Q: The target is a glutathione S-transferase from the Terrabacteria group: MTDHIVHLTERSLWEEARARGTYEISTRGRTLQEEGFIHCSTRAQLPGTAARFFAGLDDLVVLVIDPDRLGVPLKWEAPKPGAEEFPHIYGPLAVDAVVEVEEWGVTPR

The starting design is a 94-residue minibinder: MRREIRIMLEGIRLFRRNPRLLEDFRREMREKFERRGYSYYVNMVLNIIDTLEGMPDEEAAEIFEEVLSYFDEDDREFMEEFLEFLEEFLRRNR

A model of the two together, with the target as the first chain:
Amino acid sequence: MTDHIVHLTERSLWEEARARGTYEISTRGRTLQEEGFIHCSTRAQLPGTAARFFAGLDDLVVLVIDPDRLGVPLKWEAPKPGAEEFPHIYGPLAVDAVVEVEEWGVTPR
Amino acid sequence: MRREIRIMLEGIRLFRRNPRLLEDFRREMREKFERRGYSYYVNMVLNIIDTLEGMPDEEAAEIFEEVLSYFDEDDREFMEEFLEFLEEFLRRNR
């Protein structure tokens, strides 16, 4: 069983990507082109990601991604040496690699 | 009030009054920290500022306190460097 990785994003950005065929946003406010990769999470990491980058935002969705469908490199990298590693997708995320889209719960207030 | 919250609120008050200073602060943060490999943390704190700037002080303090509760030791180490940098920036622009 392949462990899926996840990516938290705004519903509107996902809907635009679905129409286009690829998703190209990294963290909130940063594109793939600016960062060089799409920052992703495990499910366990997701509450921390939501708090750090998406506090105060509504209407968020979780993209559930099958790594076997990516077609571009996936690397596990830490923000600094010794810190927790996160999955990074080095290229556009094909919408076909997203196998499920889930609602994200209430953001912290 | 916690030191982190006090300094952050002082920062967002300045930035609300002076959007150009926020642009300057973003640039200085990236220049200081990104080549050290801290891009993730810089993105994190700049997003927190953008969120808090858009809400009243009481709400901003509550939200930031909740955000801080998710921080691990690496987040806290960066936050201390960030707060020192923000304090210096505030001193220069008063």
């Amino acid at each position: 069983m392949t462990d899926h990785i996840v990516h938290l994003t705004e519903r509107s950005l996902w809907e635009e990507a679905r129409a286009r065929g690829t998703y190209e946003i990294s963290t909130r406010g940063r594109t793939l082109q600016e960062e060089g990769f799409i920052h992703c999470s495990t499910r366990a990491q997701l509450p921390g990601t939501a708090a750090r980058f998406f506090a105060g935002l509504d209407d968020l969705v979780v993209l559930v991604i099958d790594p076997d469908r990516l077609g571009v490199p996936l690397k596990w990298e830490a923000p600094k040496p010794g810190a927790e590693e996160f999955p990074h997708i080095y290229g556009p995320l094909a919408v076909d690699a997203v196998v499920e889209v889930e609602e994200w719960g209430v953001t912290p207030r | 009030m916690r030191r982190e919250i006090r300094i952050m609120l002082e920062g967002i008050r300045l930035f609300r009054r002076n959007p150009r200073l926020l642009e300057d602060f973003r640039r200085e943060m990236r220049e200081k920290f990104e080549r050290r490999g801290y891009s993730y943390y810089v993105n994190m704190v700049l997003n927190i500022i953008d969120t808090l700037e858009g809400m009243p002080d009481e709400e901003a303090a509550e939200i930031f306190e909740e955000v801080l509760s998710y921080f691990d030791e690496d987040d806290r180490e960066f936050m201390e460097e960030f707060l020192e940098f923000l304090e210096e920036f505030l001193r220069r622009n008063r």

Where do they meet?

A: Binder helices 3 to 5 cover a site rich in basic residues, including target Arg28, Arg30, Arg52 and Lys80, with nonpolar surface at target Phe53, Ala55 and Pro79. All structures and binding outcomes here are computed predictions, not measurements.

Q: Does the binder bind better with Asn47Phe + Asp74His + Asp75His?

A: No, predicted binding is far worse, so the start remains the incumbent. Binder Asn47 hydrogen-bonds to the backbone of target Arg28, and the aspartates form salt bridges with target Lys80 and Arg52. The mutant has no reliable pose, plausibly because it gives up all these polar anchors.

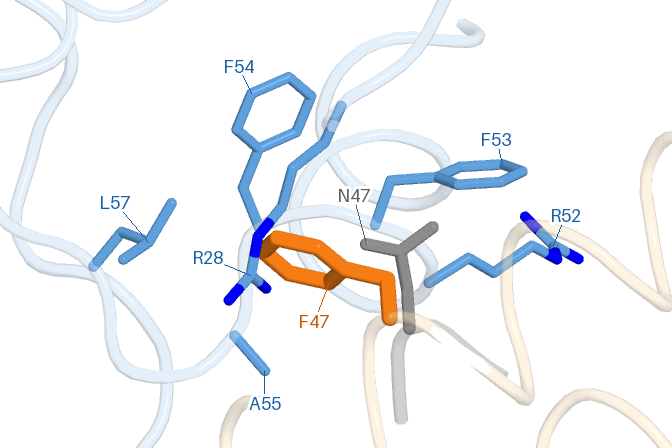
Asn47Phe overlaid on the earlier pose near target Arg28 and Phe53, with the old side chain gray, the new orange and target residues blue. These views use one predicted model apiece and draw its polar contacts as dashes; the text goes by what most predictions agree on, which may be fewer bonds.

Q: Would one expect Tyr40Gln + Asn43Arg to bind less well than the incumbent?

A: Yes, it is expected to bind far less well, with no clear placement. Binder Tyr40 loses the ring that rests against target His39, Phe53 and Pro79. Replacing binder Asn43, which hydrogen-bonds to target Glu35, may also push a positive charge against target Arg30.

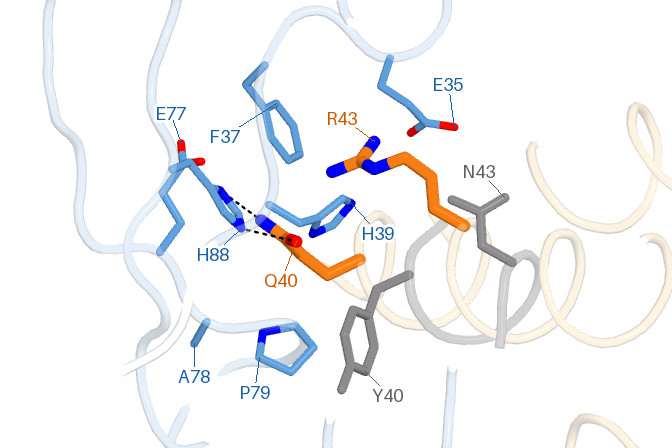
Tyr40Gln + Asn43Arg with target Glu35, His39 and Pro79.

Q: Does Ser39Arg + Asp74Asn weaken or strengthen the association?

A: It strengthens it in the prediction, and this mutant becomes the incumbent. Binder Ser39 only grazes target Glu35, whereas the longer arginine forms a salt bridge with it, despite lying near target Arg30. Binder position 74 trades its salt bridge with target Lys80 for a hydrogen bond. The new bridge may explain the gain, but neither mutation appears alone.

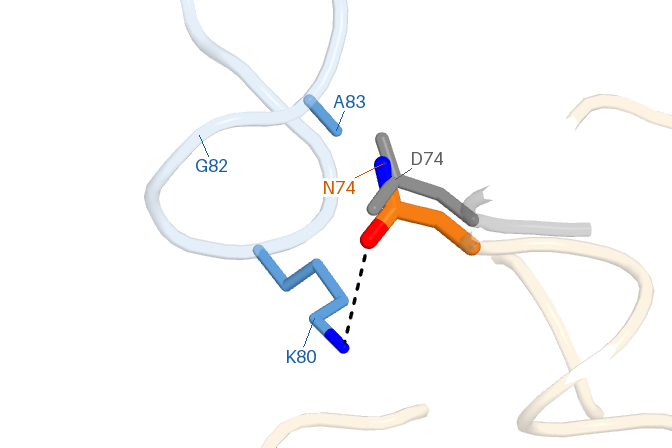
Asp74Asn beside target Lys80.

Q: I'm deciding whether to order Asn47Leu + Phe71Tyr + Asp72Pro. Does it bind better or worse?

A: Far worse, as modelled, and its pose is uncertain. Leucine's side chain cannot hydrogen-bond to the backbone of target Arg28, and proline may distort the binder loop that skims target Arg52.

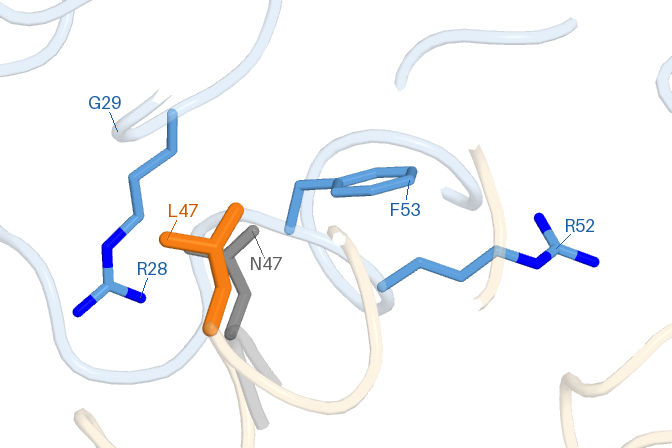
Asn47Leu overlaid on the earlier pose near target Arg28 and Phe53.

Q: Does Ile48Trp + Phe71Asp loosen or tighten the grip?

A: It loosens the predicted grip greatly. Both original residues lightly touch target Arg52. The tryptophan gains a hydrogen bond to its backbone and binder Asp72 gains a salt bridge to it, while binder Asp71 has no lasting contact. However, binder Thr51 lets go of target Ala55, and binder Asn43 stops packing against target Arg30. Local gains seem to cost the fit elsewhere.

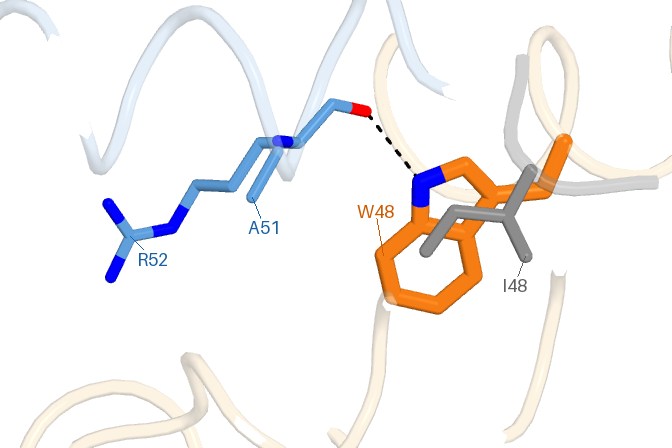
Ile48Trp beside target Ala51 and Arg52.

Q: Is binding better with Ile63Leu + Leu90Met?

A: Yes, it is predicted to be better, and both mutations carry forward. Leucine settles against target Ala55, which isoleucine hardly reaches, although binder Tyr40 and Val67 lose packing with target His39 and Ala51, respectively. Binder position 90 has no steady contact either way, so leucine's different branching is the likelier cause, though unproven.

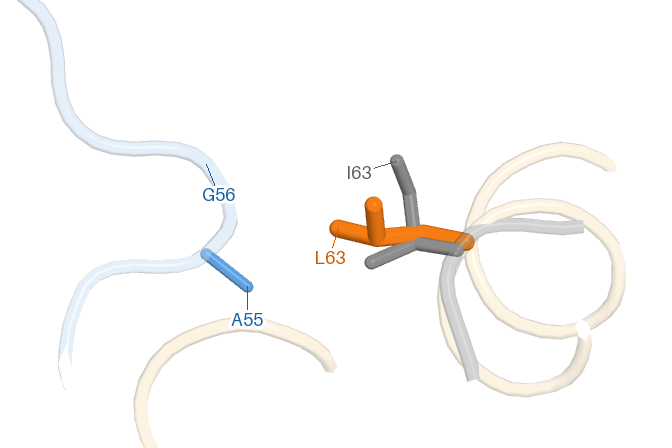
Ile63Leu beside target Ala55 and Gly56.

Q: Is Met44Tyr + Asn74Ser expected to bind less well than the incumbent?

A: Yes, its predicted binding is much weaker, without a dependable pose. Flexible binder Met44 lies against target Arg52 and Phe53, where a rigid ring may not fit. Serine may also be too short to keep the hydrogen bond to target Lys80.

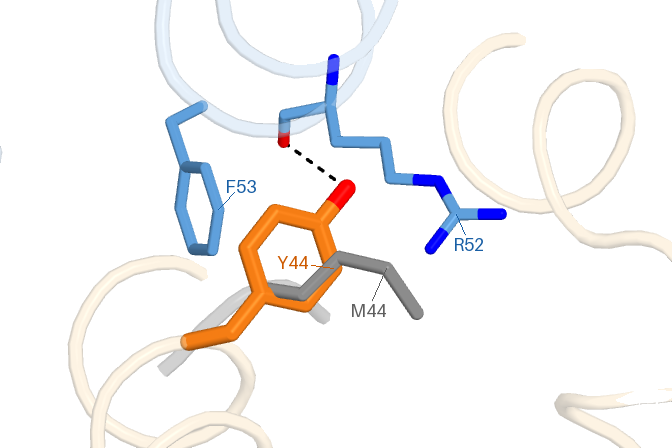
Met44Tyr beside target Arg52 and Phe53.

Q: Does Phe71Asp + Asp72Met strengthen or weaken the association?

A: It sharply weakens the computed association and leaves the placement unresolved. In the incumbent, binder Asp72 forms a salt bridge with target Arg52, which methionine cannot do. Binder Phe71 scarcely meets the target, so any harm there might involve the binder's own fold.

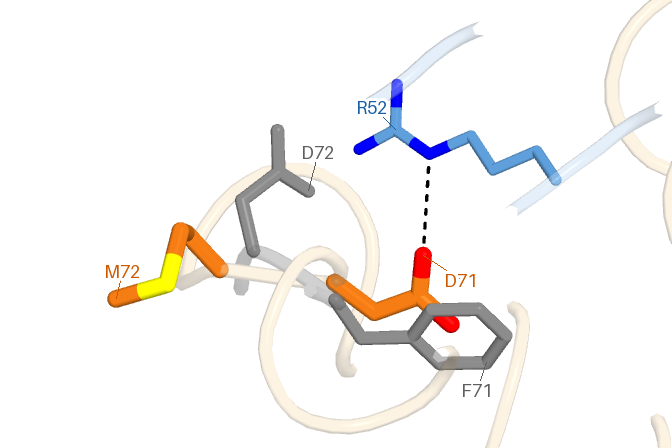
Phe71Asp + Asp72Met near target Arg52.

Q: If I order Met44Ile + Asn47Gln + Phe71Trp, should I expect better or worse binding?

A: Expect far worse. Isoleucine still contacts target Arg52 and Phe53, and tryptophan stays peripheral, but glutamine loses the hydrogen bond to the backbone of target Arg28, perhaps through its extra length. Hydrogen bonds to target Ala55 and Lys80 also disappear, as does binder Tyr41's packing against target Pro79.

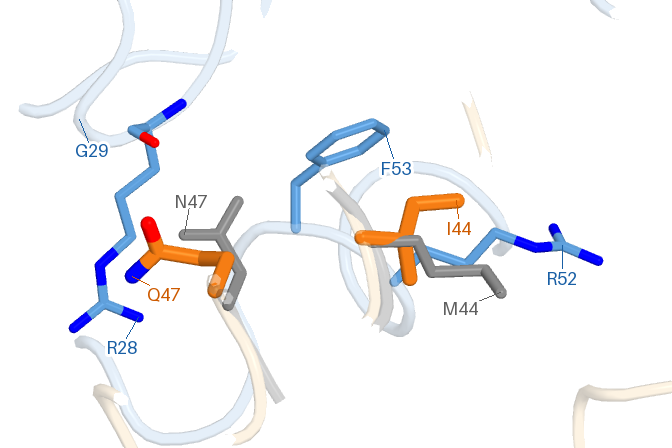
Met44Ile + Asn47Gln with target Arg28, Arg52 and Phe53.

Q: What does Asn43His + Asp75Glu do to the grip?

A: It weakens the modelled grip greatly. Histidine exchanges the hydrogen bond to target Glu35 for one to the backbone of target Arg28 and reaches target Phe53, while glutamate keeps the bridge to target Arg52. Binder Arg39 and Asn47 lose some packing, but the contacts do not readily explain so large a drop.

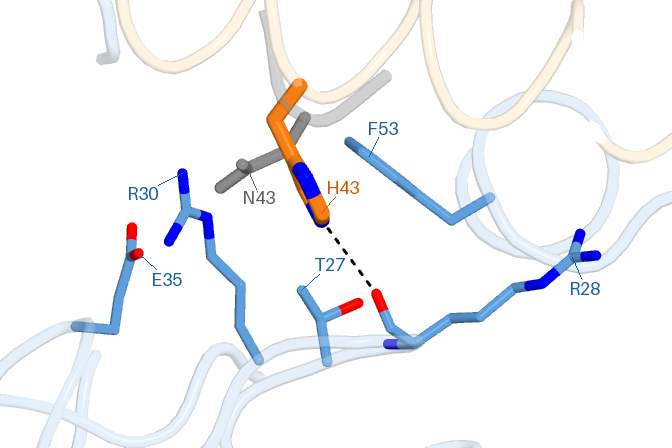
Asn43His among target Arg28, Arg30, Glu35 and Phe53.

Q: Does the binder do better with Tyr41Phe + Met44Glu?

A: No, it is predicted to do far worse, with no settled pose. Glutamate might seem a match for target Arg52, but binder Met44 also covers target Phe53, where burying a charge is probably costly. Binder Tyr41, against target Pro79 and Lys80, loses its hydroxyl too.

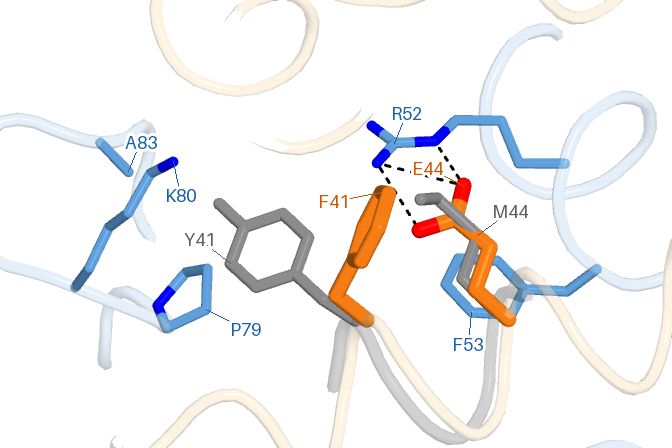
Tyr41Phe + Met44Glu with target Arg52, Phe53, Pro79 and Lys80.

Q: Should Tyr41Phe + Val67Ala bind less well than the incumbent?

A: Yes, its expected binding is far weaker. Phenylalanine keeps contact with target Pro79 but loses target Lys80, as does binder Asn74, suggesting that the hydroxyl helps organize this corner. Alanine may contribute, since it retains only a glancing contact with target Ala51.

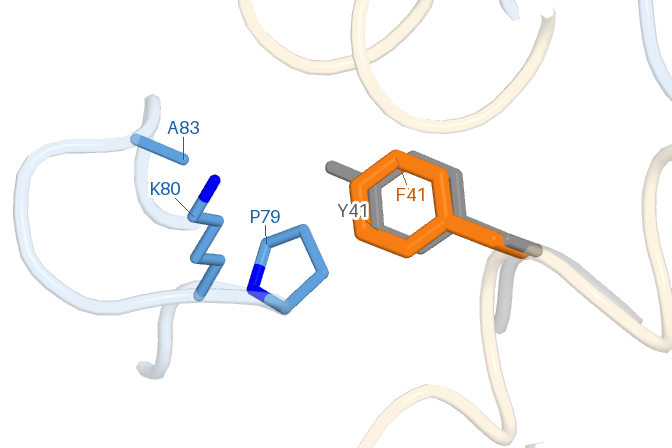
Tyr41Phe beside target Pro79 and Lys80.

Q: Is the association weaker or stronger with Tyr40Phe + Leu63Phe + Asp75Glu?

A: Much weaker, by prediction. Binder Phe40 keeps the ring's contacts and adds target His39, and glutamate still pairs with target Arg52. Binder Phe63, however, only brushes target Ala55, and binder Asn74 loses its hydrogen bond to target Lys80. These losses may matter, but no single mutation can be blamed.

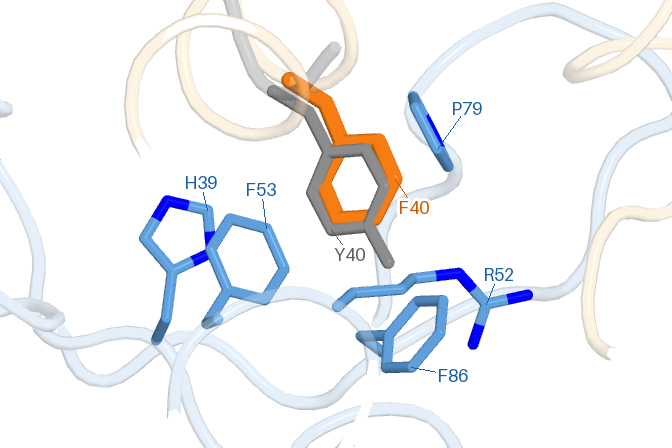
Tyr40Phe among target His39, Phe53 and Pro79.

Q: I'm considering ordering Glu28Ala + Asn43Gln + Thr51Ser. Does it bind better or worse?

A: Better; predicted binding improves, making this the incumbent. Glutamine gives up target Glu35 but hydrogen-bonds to target Arg30 and the backbone of target Arg28, and lies against target Phe53. Serine preserves threonine's bonds to target Arg28 and Ala55, while binder position 28 stays out of contact. Binder Glu34 gains a salt bridge with target Arg30, and binder Asn47 a bond to the backbone of target Phe53. A longer neutral amide may suit this spot better than histidine or arginine, though its effect is not isolated.

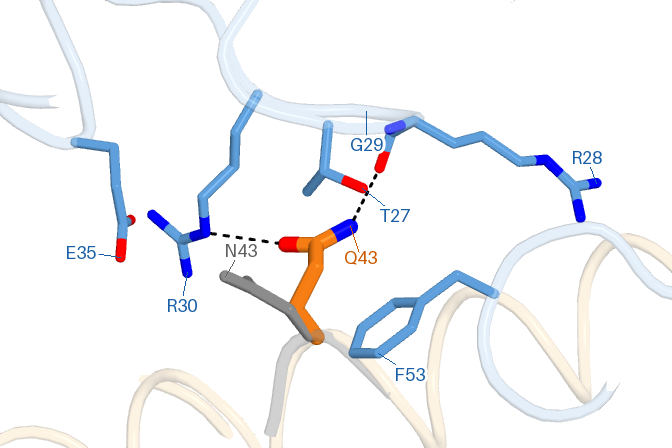
Asn43Gln among target Arg28, Arg30 and Phe53.

Q: Does Arg39Lys + Asn47Leu + Ser51Trp weaken or strengthen the grip?

A: It severely weakens the predicted grip, and no convincing pose emerges. The original residues all hydrogen-bond to the target backbone, at its Glu34, Arg28, Phe53 and Ala55. Leucine and bulky tryptophan probably disrupt that network, and lysine keeps arginine's charge without its bonding geometry.

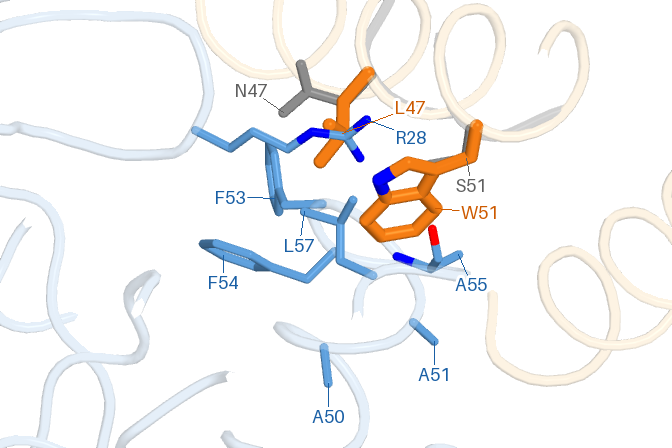
Asn47Leu + Ser51Trp overlaid on the earlier pose near target Arg28, Phe53 and Ala55.

Q: Does Met44Arg + Glu66Thr improve binding?

A: No, computed binding is far worse, with the placement in doubt. Binder Glu66 has no stable target contact, so suspicion falls on the arginine, which would replace nonpolar packing with a positive charge beside target Arg52.

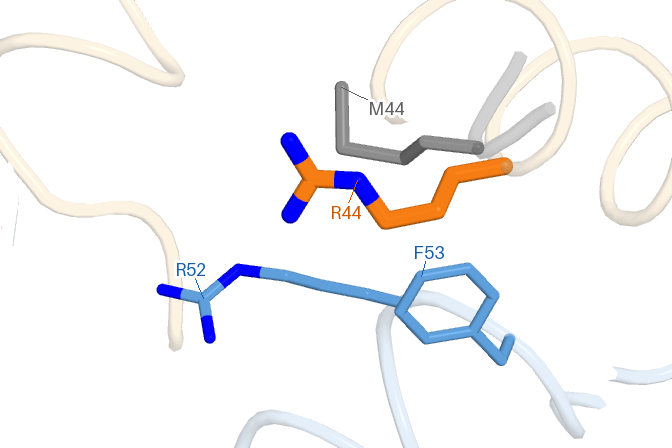
Met44Arg beside target Arg52 and Phe53.

Q: Would one expect Tyr40Arg + Val67Leu to bind less well?

A: Yes, it is expected to bind much less well, again without a trustworthy pose. Arginine probably cannot reproduce the ring's fit against target His39, Phe53 and Pro79, and leucine may crowd target Ala51, where valine sits.

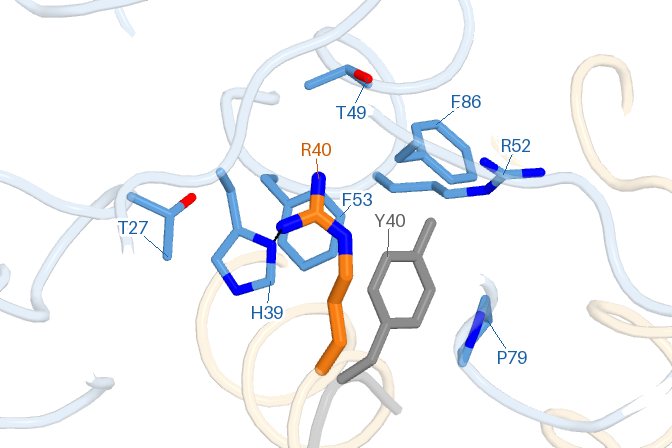
Tyr40Arg among target His39, Phe53 and Pro79.

Q: Which design is best overall?

A: The one carrying Glu28Ala + Ser39Arg + Asn43Gln + Thr51Ser + Ile63Leu + Asp74Asn + Leu90Met, with a confidently modelled interface and far better predicted binding than the start: MRREIRIMLEGIRLFRRNPRLLEDFRRAMREKFERRGYRYYVQMVLNIIDSLEGMPDEEAAELFEEVLSYFDENDREFMEEFLEFLEEFMRRNR

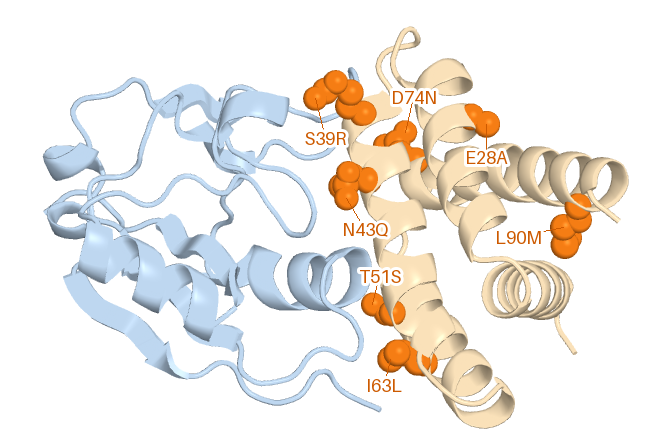
The final complex, with the target pale blue, the binder pale orange and changed side chains as orange spheres.

Q: What does this target want from a binder?

A: The mutations come in groups, so each preference is an inference. On binder helix 3, the predictions favor tyrosines at 40 and 41 around target Pro79, and flexible, nonpolar Met44 over target Arg52 and Phe53. Alongside them, the binder's neutral polar Gln43, Asn47 and Ser51 bond to the target backbone, and its Arg39 pairs with target Glu35.

On helix 4, they favor binder Leu63, Val67 and Tyr70 covering the small side chains around target Ala51 and Ala55. Acidic binder Glu34, Asp75 and Glu77 meet target Arg30, Arg52 and Lys80, respectively, while a neutral amide suffices at binder position 74.

They disfavor designs that put a charge or ring at binder position 44, remove the ring at 40, replace binder Asn47, or add bulk at 48, 51 or 63. Even mutants built on mild swaps, such as Tyr41Phe + Val67Ala, can fare badly.